Design review of a minibinder against a Hydrogenophaga MarR regulator

The target was a MarR family winged helix-turn-helix transcriptional regulator from Hydrogenophaga.

Target sequence: MALNARGFFYVQQVEQLARRVIDQCLQAEGMTAGQYMTLSLVIHHEPVSSADLARRTNITAQSMGEFIKALESKGMVERQTDPANRRVIQVKSTELGRKTLVRSEAKVDHAEHNFFSCLSGEEYVYLRMLLNRVRAAQQPTDK

The starting binder, 82 residues long: NNEDDPFAPSHKELQEMLVTVKEAAEKAIAEAKKISGEFEKLLKKVYKDIEAAQLEKDNKKIEATLEKSAKTILAFKAIAAQ

Backbone model:
């Protein structure tokens, strides 16, 4: 009997393959796929707490904290206390982090283009729209 | 777009996708001319919708146009391949 080719299985397999590709293309920059995504999120939302990023994404607070700690140890982000609430630790990118992201974006763009090259441009656009729709539907609304 | 959703596509990303789908529509129109005036008319409508979306400011409306346009082009290509 053939395996039931579930959509869940395709998503899981594509994610694992894409993660490997991103990890490999960013090895020279000293980042993993998760760290790259986290650095991009920080730069686009800074100043932002680890808890806020975890809440706004599907990344656990533990995993987000680990990504931020790794980036901090590499000098790509830094932690600072929120002046309005000293118990809140905010994350902000450094110059090294911003420069590293710029270099990383070019490498990831190339790797992504190659990874999805089995699809036509319109197929890739349609895939992105469908994946985003399914992802967005799983997010709890704010309220 | 939605500032609380960090993975929602940006206006810039949506505009880049519109260029991609517009190019696909142009190729599909050329292909349709060889097959049927009805298909050509359909795909020219898709092309015009994409041009209108390039002027649109509402990201949700652009997303809807992208999805509909890509779907229509893909449906045509599946028929044309037979």
């Amino acid at each position: 009997m053939a395996l039931n080719a579930r959509g869940f299985f395709y998503v899981q397999q594509v994610e694992q393959l894409a993660r490997r590709v991103i990890d490999q293309c960013l090895q020279a920059e000293g980042m993993t796929a998760g760290q790259y995504m986290t650095l991009s999120l920080v730069i686009h939302h800074e100043p932002v707490s680890s808890a806020d990023l975890a809440r706004r994404t599907n990344i656990t607070a533990q995993s987000m904290g680990e990504f931020i700690k790794a980036l901090e140890s590499k000098g790509m982000v830094e932690r600072q206390t929120d002046p309005a609430n000293r118990r809140v630790i905010q994350v902000k990118s450094t110059e090294l982090g911003r420069k590293t992201l710029v270099r990383s974006e070019a490498k990831v763009d190339h790797a992504e283009h190659n990874f999805f090259s089995c699809l036509s441009g319109e197929e890739y656009v349609y895939l992105r729209m469908l994946l985003n729709r399914v992802r967005a539907a799983q997010q709890p609304t704010d309220k | 777009n939605n500032e609380d959703d960090p993975f929602a596509p940006s206006h810039k990303e949506l505009q880049e996708m519109l260029v991609t789908v517009k190019e696909a529509a142009e190729k599909a129109i050329a292909e349709a001319k060889k097959i049927s005036g009805e298909f050509e008319k359909l795909l020219k409508k898709v092309y015009k919708d994409i041009e209108a979306a390039q002027l649109e400011k509402d990201n949700k409306k652009i997303e809807a146009t992208l999805e509909k346009s890509a779907k229509t082009i893909l449906a045509f290509k599946a028929i044309a391949a037979q």

The site had two mostly helical parts. One included target residues M37, L41, H45, R56 and T57, and the other ran along the target helix from G121 to R135. The binder laid its N-terminal loop across the first part and target R135, and set its helices 1 and 3 against the second. All structures and binding outcomes here were computed with a model, not measured. Each design was made by substitution in the incumbent, the best binder up to that point.

L14E changed a helix 1 leucine that only grazed target M129. The predicted effect on binding was a probable wash. The glutamate found no steady partner, and binder M17 and L66 lost contact with target M129 and V125, respectively, which suggested that those contacts mattered little. The starting design remained the incumbent.

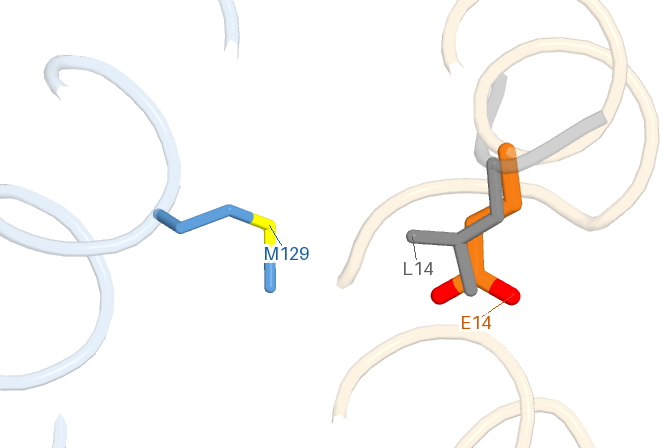
L14E beside target M129, with the old side chain in gray, the new one in orange and the target in blue. Here and below, any dashes link polar atoms that lie close in one sampled model; a bond that most other predictions lack is treated as absent in the text.

I73Y replaced a helix 3 isoleucine that rested against target E122. With it introduced, the model showed looser binding, and it was dropped. The tyrosine hydrogen-bonded to E122 and packed against both it and target Y126, but binder K77 lost its salt bridge to E122. That charge pair may have been worth more than the new contacts.

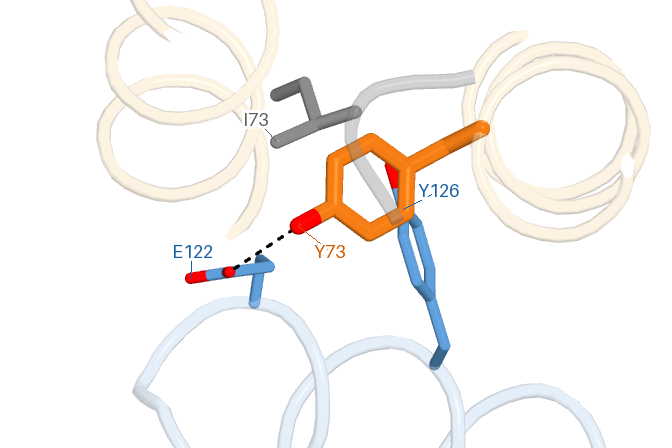
I73Y with target E122 and Y126.

The A8V, V21A, E63L and I73V variant was built from the same incumbent. Binder A8 had brushed target R135, while V21, E63 and I73 had lain against target V125, M129 and E122, respectively. It was predicted to be a far weaker binder and was set aside. The model could not place it reliably. Trimming side chains on both helices may have loosened the fit, but no single substitution could be blamed.

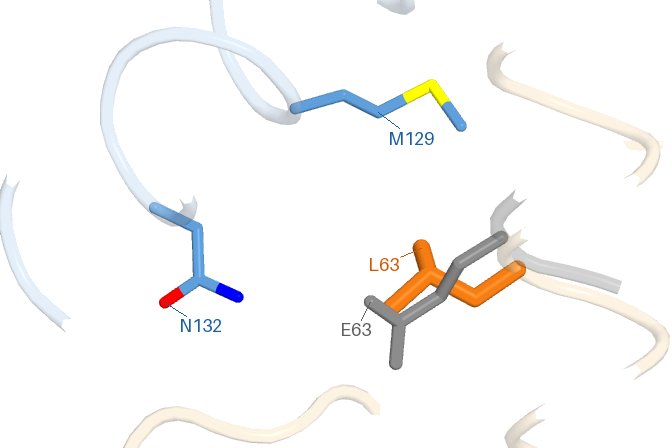
E63L with target M129 and N132.

F7P, E63S, E67P and L74A came together. Binder F7 had sat among target M37, T57 and R135, and E63 against target M129. Binder E67 had touched target Y126 and paired with R133, and L74 had covered target E122, E123 and Y126. The calculation indicated that binding would be severely compromised, so the incumbent stood. No dependable pose emerged. Removing two large hydrophobic side chains and putting a proline into helix 3 were both plausible causes.

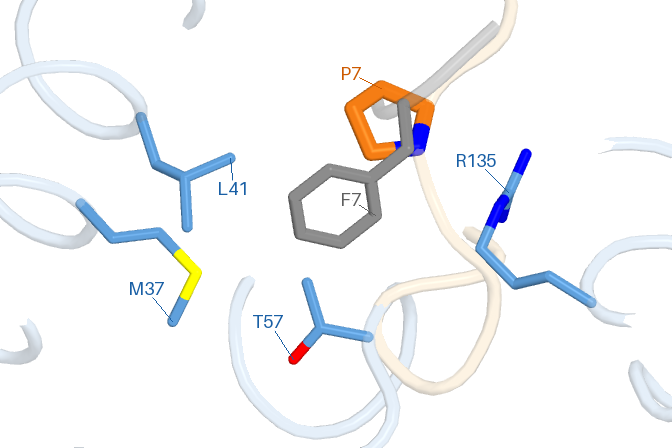
F7P, with the variant laid onto the earlier design's pose, near target M37, L41, T57 and R135.

D4A removed a loop aspartate that had only glancing contact with target R56. In the model, it left the binder no better or worse at binding, and it was not kept. The alanine was equally peripheral, and binder L66 lost contact with target V125. The charge at position 4 seemed to contribute little.

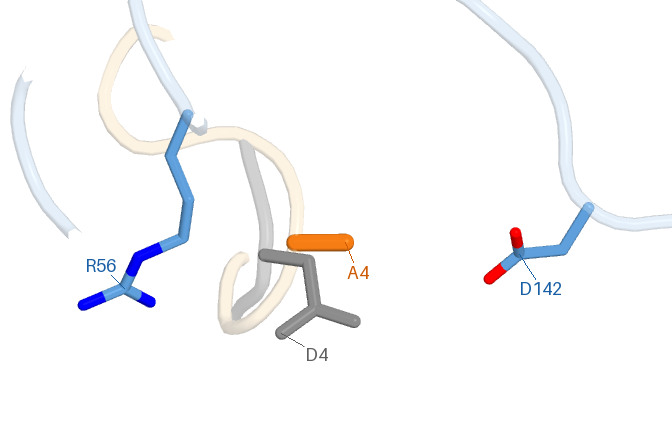
D4A with target R56 and D142.

A70W enlarged a helix 3 alanine that lay against target Y126. When it was introduced, predicted binding was greatly weakened, and the alanine stayed. The model found no convincing arrangement for the complex, perhaps because the large, rigid indole could not fit between the binder and target helices.

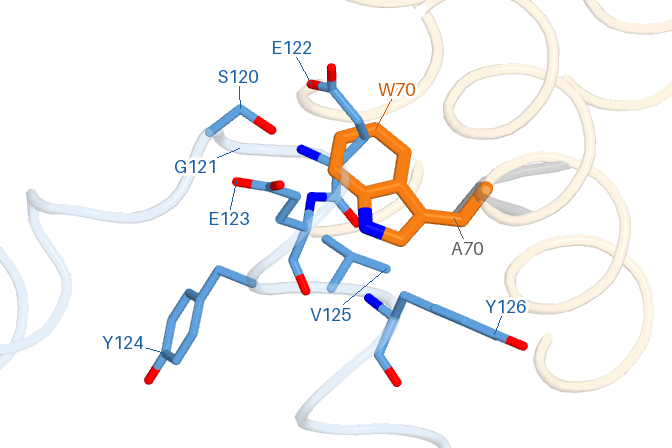
A70W, with the variant laid onto the earlier design's pose, beside target S120 through Y126.

D4E lengthened the loop aspartate at the fringe of target R56. The computed result was probably no change in binding, and the incumbent was retained. The glutamate still only skimmed R56. As with alanine, the identity of this side chain appeared unimportant.

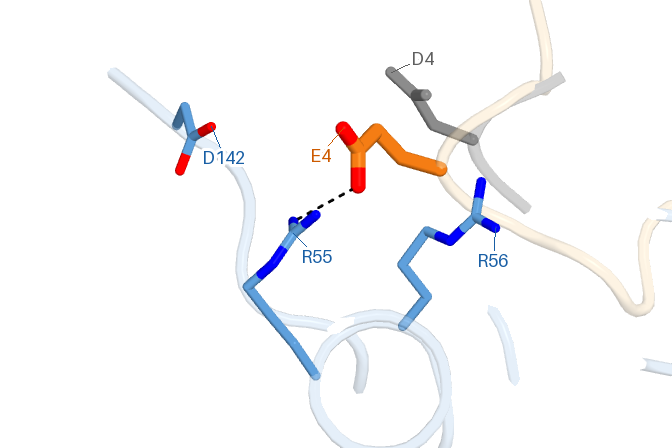
D4E with target R55, R56 and D142.

D5E, T20Y, E63R and L74I altered the loop and both contacting helices. Binder D5 had formed a salt bridge with target R135, T20 had met target G121 and V125, E63 had met target M129, and L74 had met target E122, E123 and Y126. Together they gave much looser predicted binding and were discarded. There was no trustworthy pose to inspect. A tyrosine crowding the target helix or a disturbed salt bridge could have contributed.

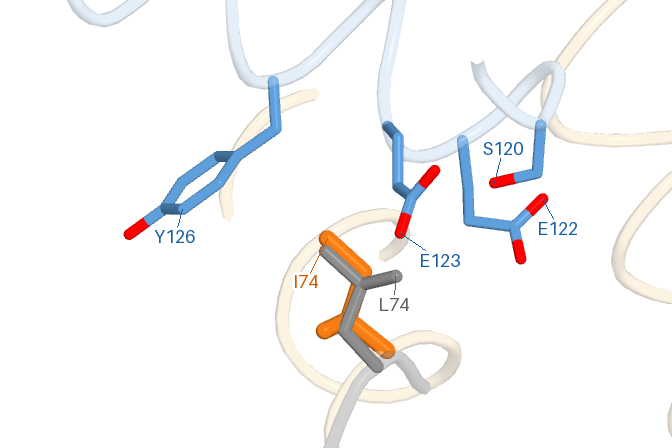
L74I with target S120, E122, E123 and Y126.

The A8I variant replaced the loop alanine that lightly touched target R135. It was predicted to be neither stronger nor weaker than the incumbent and was not adopted. The isoleucine made no lasting contact, so its extra hydrophobic surface probably went unused.

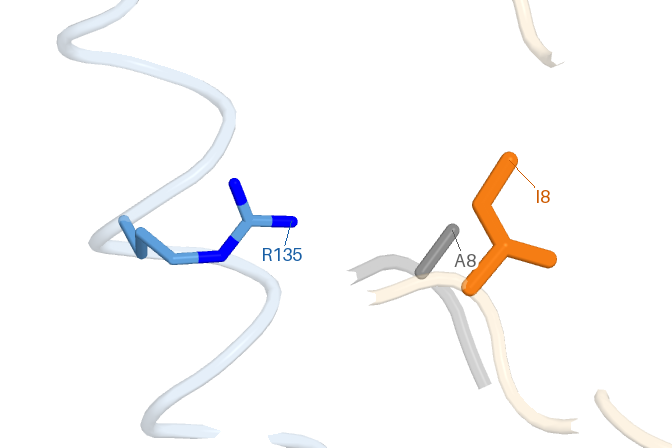
A8I with target R135.

F7Y, M17N, E63D and L74F were combined next. Binder F7 had contacted target M37, T57 and R135, and M17 had spanned target V125, R128 and M129. Binder E63 had also met M129, and L74 had lain over target E122, E123 and Y126. Binding was expected to be badly compromised, and none was kept. The binder could not be positioned with confidence. A short, polar asparagine may have suited the nonpolar surface around V125 poorly, though its effect was not isolated.

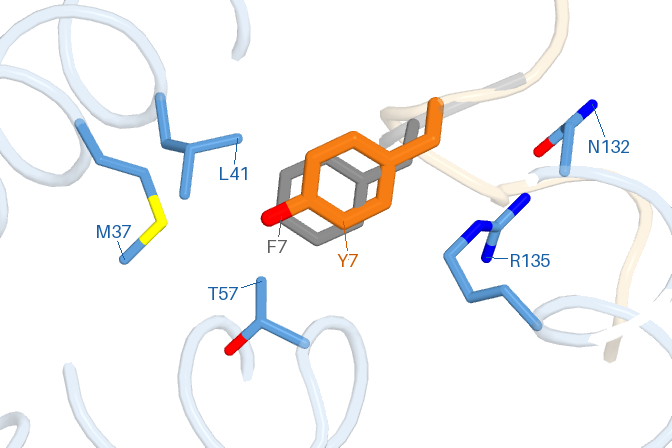
F7Y with target M37, L41, T57, N132 and R135.

P9F replaced a loop proline that just reached target N132. In the model, it left the binder far better at binding the target, and this design became the incumbent. The phenylalanine packed against target R128, M129 and N132. Its ring probably covered the methionine and the aliphatic stem of the arginine, surface the proline had not reached. That apparently outweighed the loss of binder M17's contact with M129 and binder L66's with target V125.

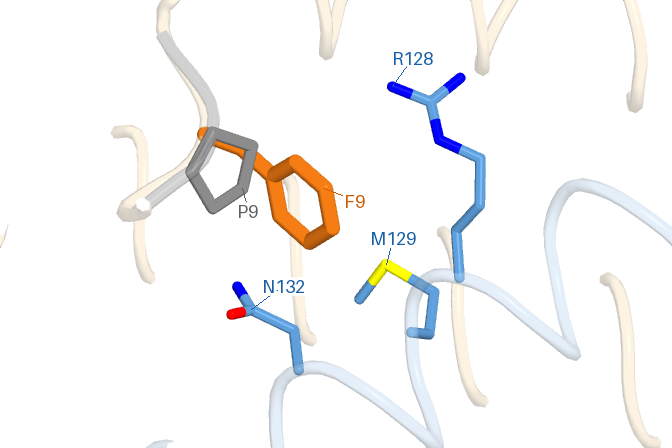
P9F with target R128, M129 and N132.

F9M, A24N, L66V and K77Y were made in the new incumbent. Binder F9 had lain on target R128, M129 and N132, A24 on target E122 and L66 on target M129, while K77 had paired with E122. When they were introduced, modelled binding was greatly weakened, and they were rejected. The first three kept their predecessors' partners, but the tyrosine scarcely reached E122. Binder F7 gained target L41, binder M17 and E67 gained M129, and binder T20 lost target G121. The missing salt bridge echoed I73Y, although poorer packing by the other replacements could also have mattered.

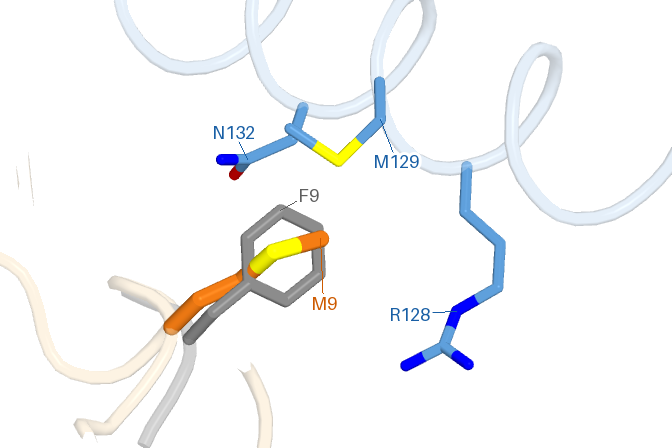
F9M with target R128, M129 and N132.

F7W, F9Y, L66P and E67R changed both loop phenylalanines and part of helix 3. Binder F7 had engaged target M37, T57 and R135, and F9 had engaged target R128, M129 and N132. Binder L66 had touched M129, and E67 had touched target Y126 and paired with R133. The prediction was a severe impairment, leaving the incumbent in place. No reliable binding mode was found. A proline within the helix and an arginine facing R133 were likely liabilities, so the aromatic replacements could not be judged separately.

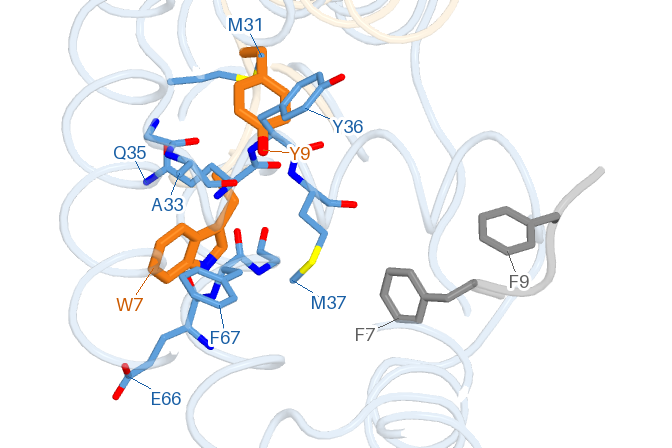
F7W and F9Y, with the variant laid onto the earlier design's pose, and target residues including M31, Y36, M37 and F67.

P6D replaced a loop proline nestled against target L41, H45 and R56. With it introduced, predicted binding held steady, and the incumbent did not change. The aspartate still packed against L41 and H45, and it formed a hydrogen bond to H45 and a salt bridge to R56. Binder M17 regained target M129 as binder E63 lost it. The cost of desolvating a carboxylate and freeing the backbone may have offset the new bonds.

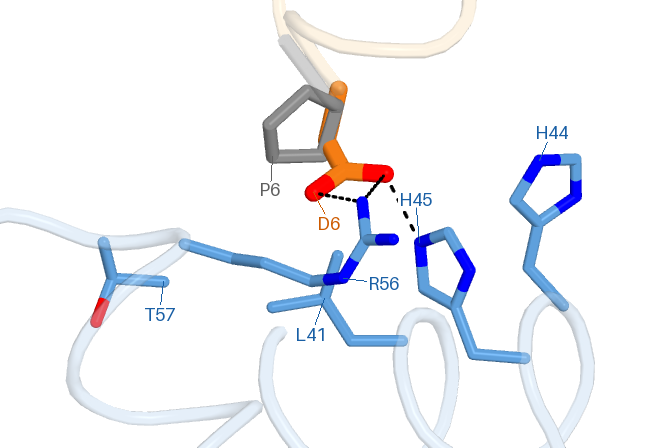
P6D with target L41, H44, H45, R56 and T57.

Another variant combined P6D with A8D, T20V and A70L. Binder P6 had met target L41, H45 and R56, and A8 had grazed target N132 and R135. Binder T20 had rested on target G121 and V125, and A70 on target Y126. This was predicted to be the stronger binder, and it became the incumbent, carrying all four substitutions along with P9F. Binder D6 again bonded to H45 and R56, D8 hydrogen-bonded to N132, and V20 kept the threonine's partners. Binder L70 spread over target E122, V125 and Y126, apparently fitting where tryptophan had not. Binder E63, K71 and L74 lost contact with target M129, Y126 and E122, respectively. Because P6D alone had been neutral, the gain probably required at least one of the other three.

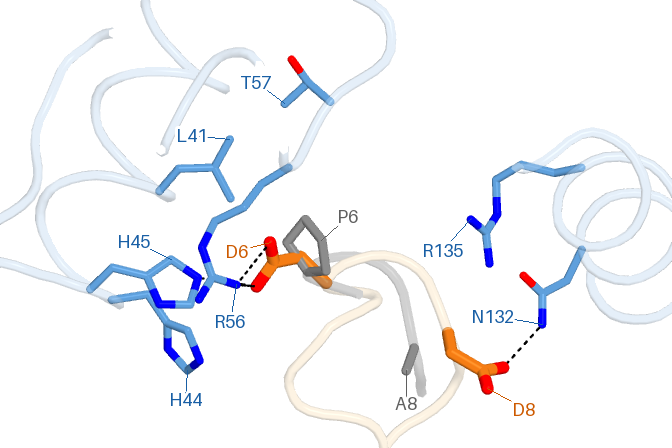
P6D and A8D with target residues including L41, H45, R56, N132 and R135.

D5E, F7S, L66I and K77R followed. Binder D5 and K77 had formed salt bridges with target R135 and E122, respectively. Binder F7 had packed among target M37, T57 and R135, and L66 against target M129. The model indicated that binding would be heavily compromised, and the design was dropped. The helix 3 replacements kept their partners and binder E63 regained M129, but neither E5 nor S7 held on to the target, and binder D6 lost target L41 and H45. This pointed to the loop as the likely source of the loss.

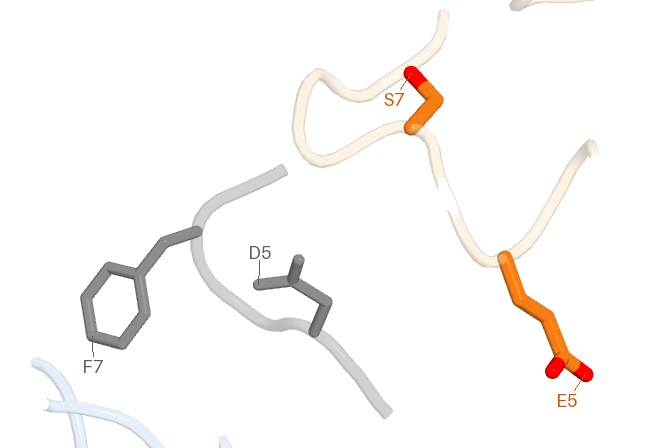
F7S and D5E, with the old binder laid onto the new pose and no target residue near enough to draw.

D5I, V20E, E63A and L66M were made together. Binder D5 had paired with target R135, V20 had covered target G121 and V125, and L66 had leaned on target M129, which binder E63 only brushed. In the model, they left the binder far worse at binding, and none was carried forward. The isoleucine turned to target H45 and R56, while binder D6 lost target L41 and H45. The glutamate kept V125 and paired with target R128 but left G121, and contacts at positions 63 and 66 were unchanged. Binder F7, D8 and E67 picked up target L41, R135 and Y126, respectively. Those gains may have been too small to pay for rearranging the loop.

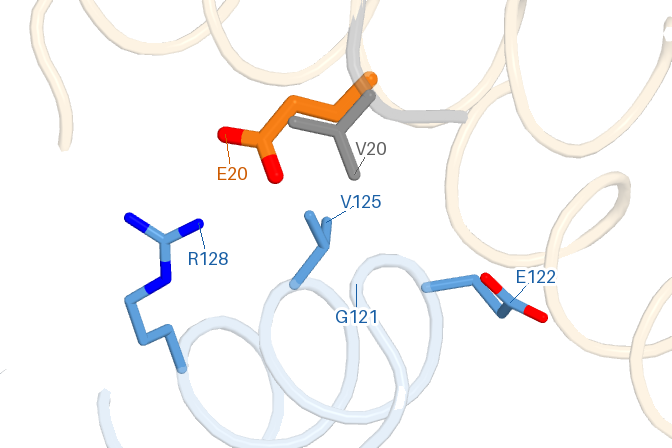
V20E with target G121, E122, V125 and R128.

D5Q put a neutral amide in place of the aspartate paired with target R135. When it was introduced, predicted binding was weakened, and the incumbent stood. The glutamine had no stable contact, and binder D6 lost its packing against target L41 and H45. Binder D8 took up a salt bridge with R135, evidently without making up the difference. This suggested that D5 helped position the loop as well as supplying a charge.

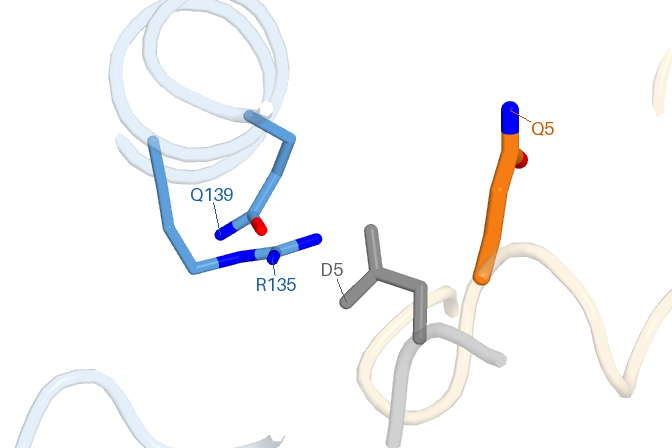
D5Q with target R135 and Q139.

The best design overall carried P6D, A8D, P9F, T20V and A70L. It was predicted to bind far better than the starting design, and its interface was modelled with confidence.

Final sequence: NNEDDDFDFSHKELQEMLVVVKEAAEKAIAEAKKISGEFEKLLKKVYKDIEAAQLEKDNKKIEATLEKSLKTILAFKAIAAQ

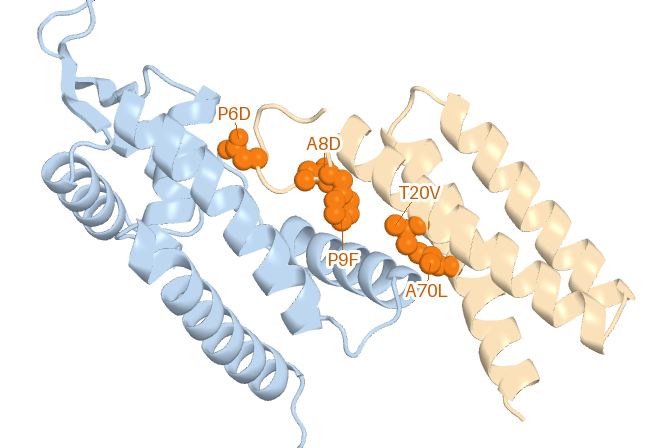
The whole final complex, with the target in pale blue, the binder in pale orange and the side chains that differ from the start as orange spheres.

The predictions favored a binder loop that mixed aromatic and acidic side chains. The clearest gain was phenylalanine at position 9, against target R128, M129 and N132, and aspartate at 5 was preferred opposite target R135. Phenylalanine at 7 covered target M37, T57 and R135, although it was never changed alone. Aspartate at 6 suited target H45 and R56, and aspartate at 8 suited target N132, but neither was shown to help by itself. The substitutions tried at binder positions 4 and 14 made little difference.

On the binder's helices, the predictions favored small to medium hydrophobic side chains (M17, V20, V21, A24, L66, L70 and L74) along the target stretch from G121 to M129. These were flanked by salt bridges from binder E67 to target R133 and from binder K77 to target E122. The predictions went against tryptophan at 70, tyrosine at 73 and loss of the charge at 5. Less directly, they also argued against prolines in helix 3, a small residue at 7 and any substitution that cost position 77 its salt bridge.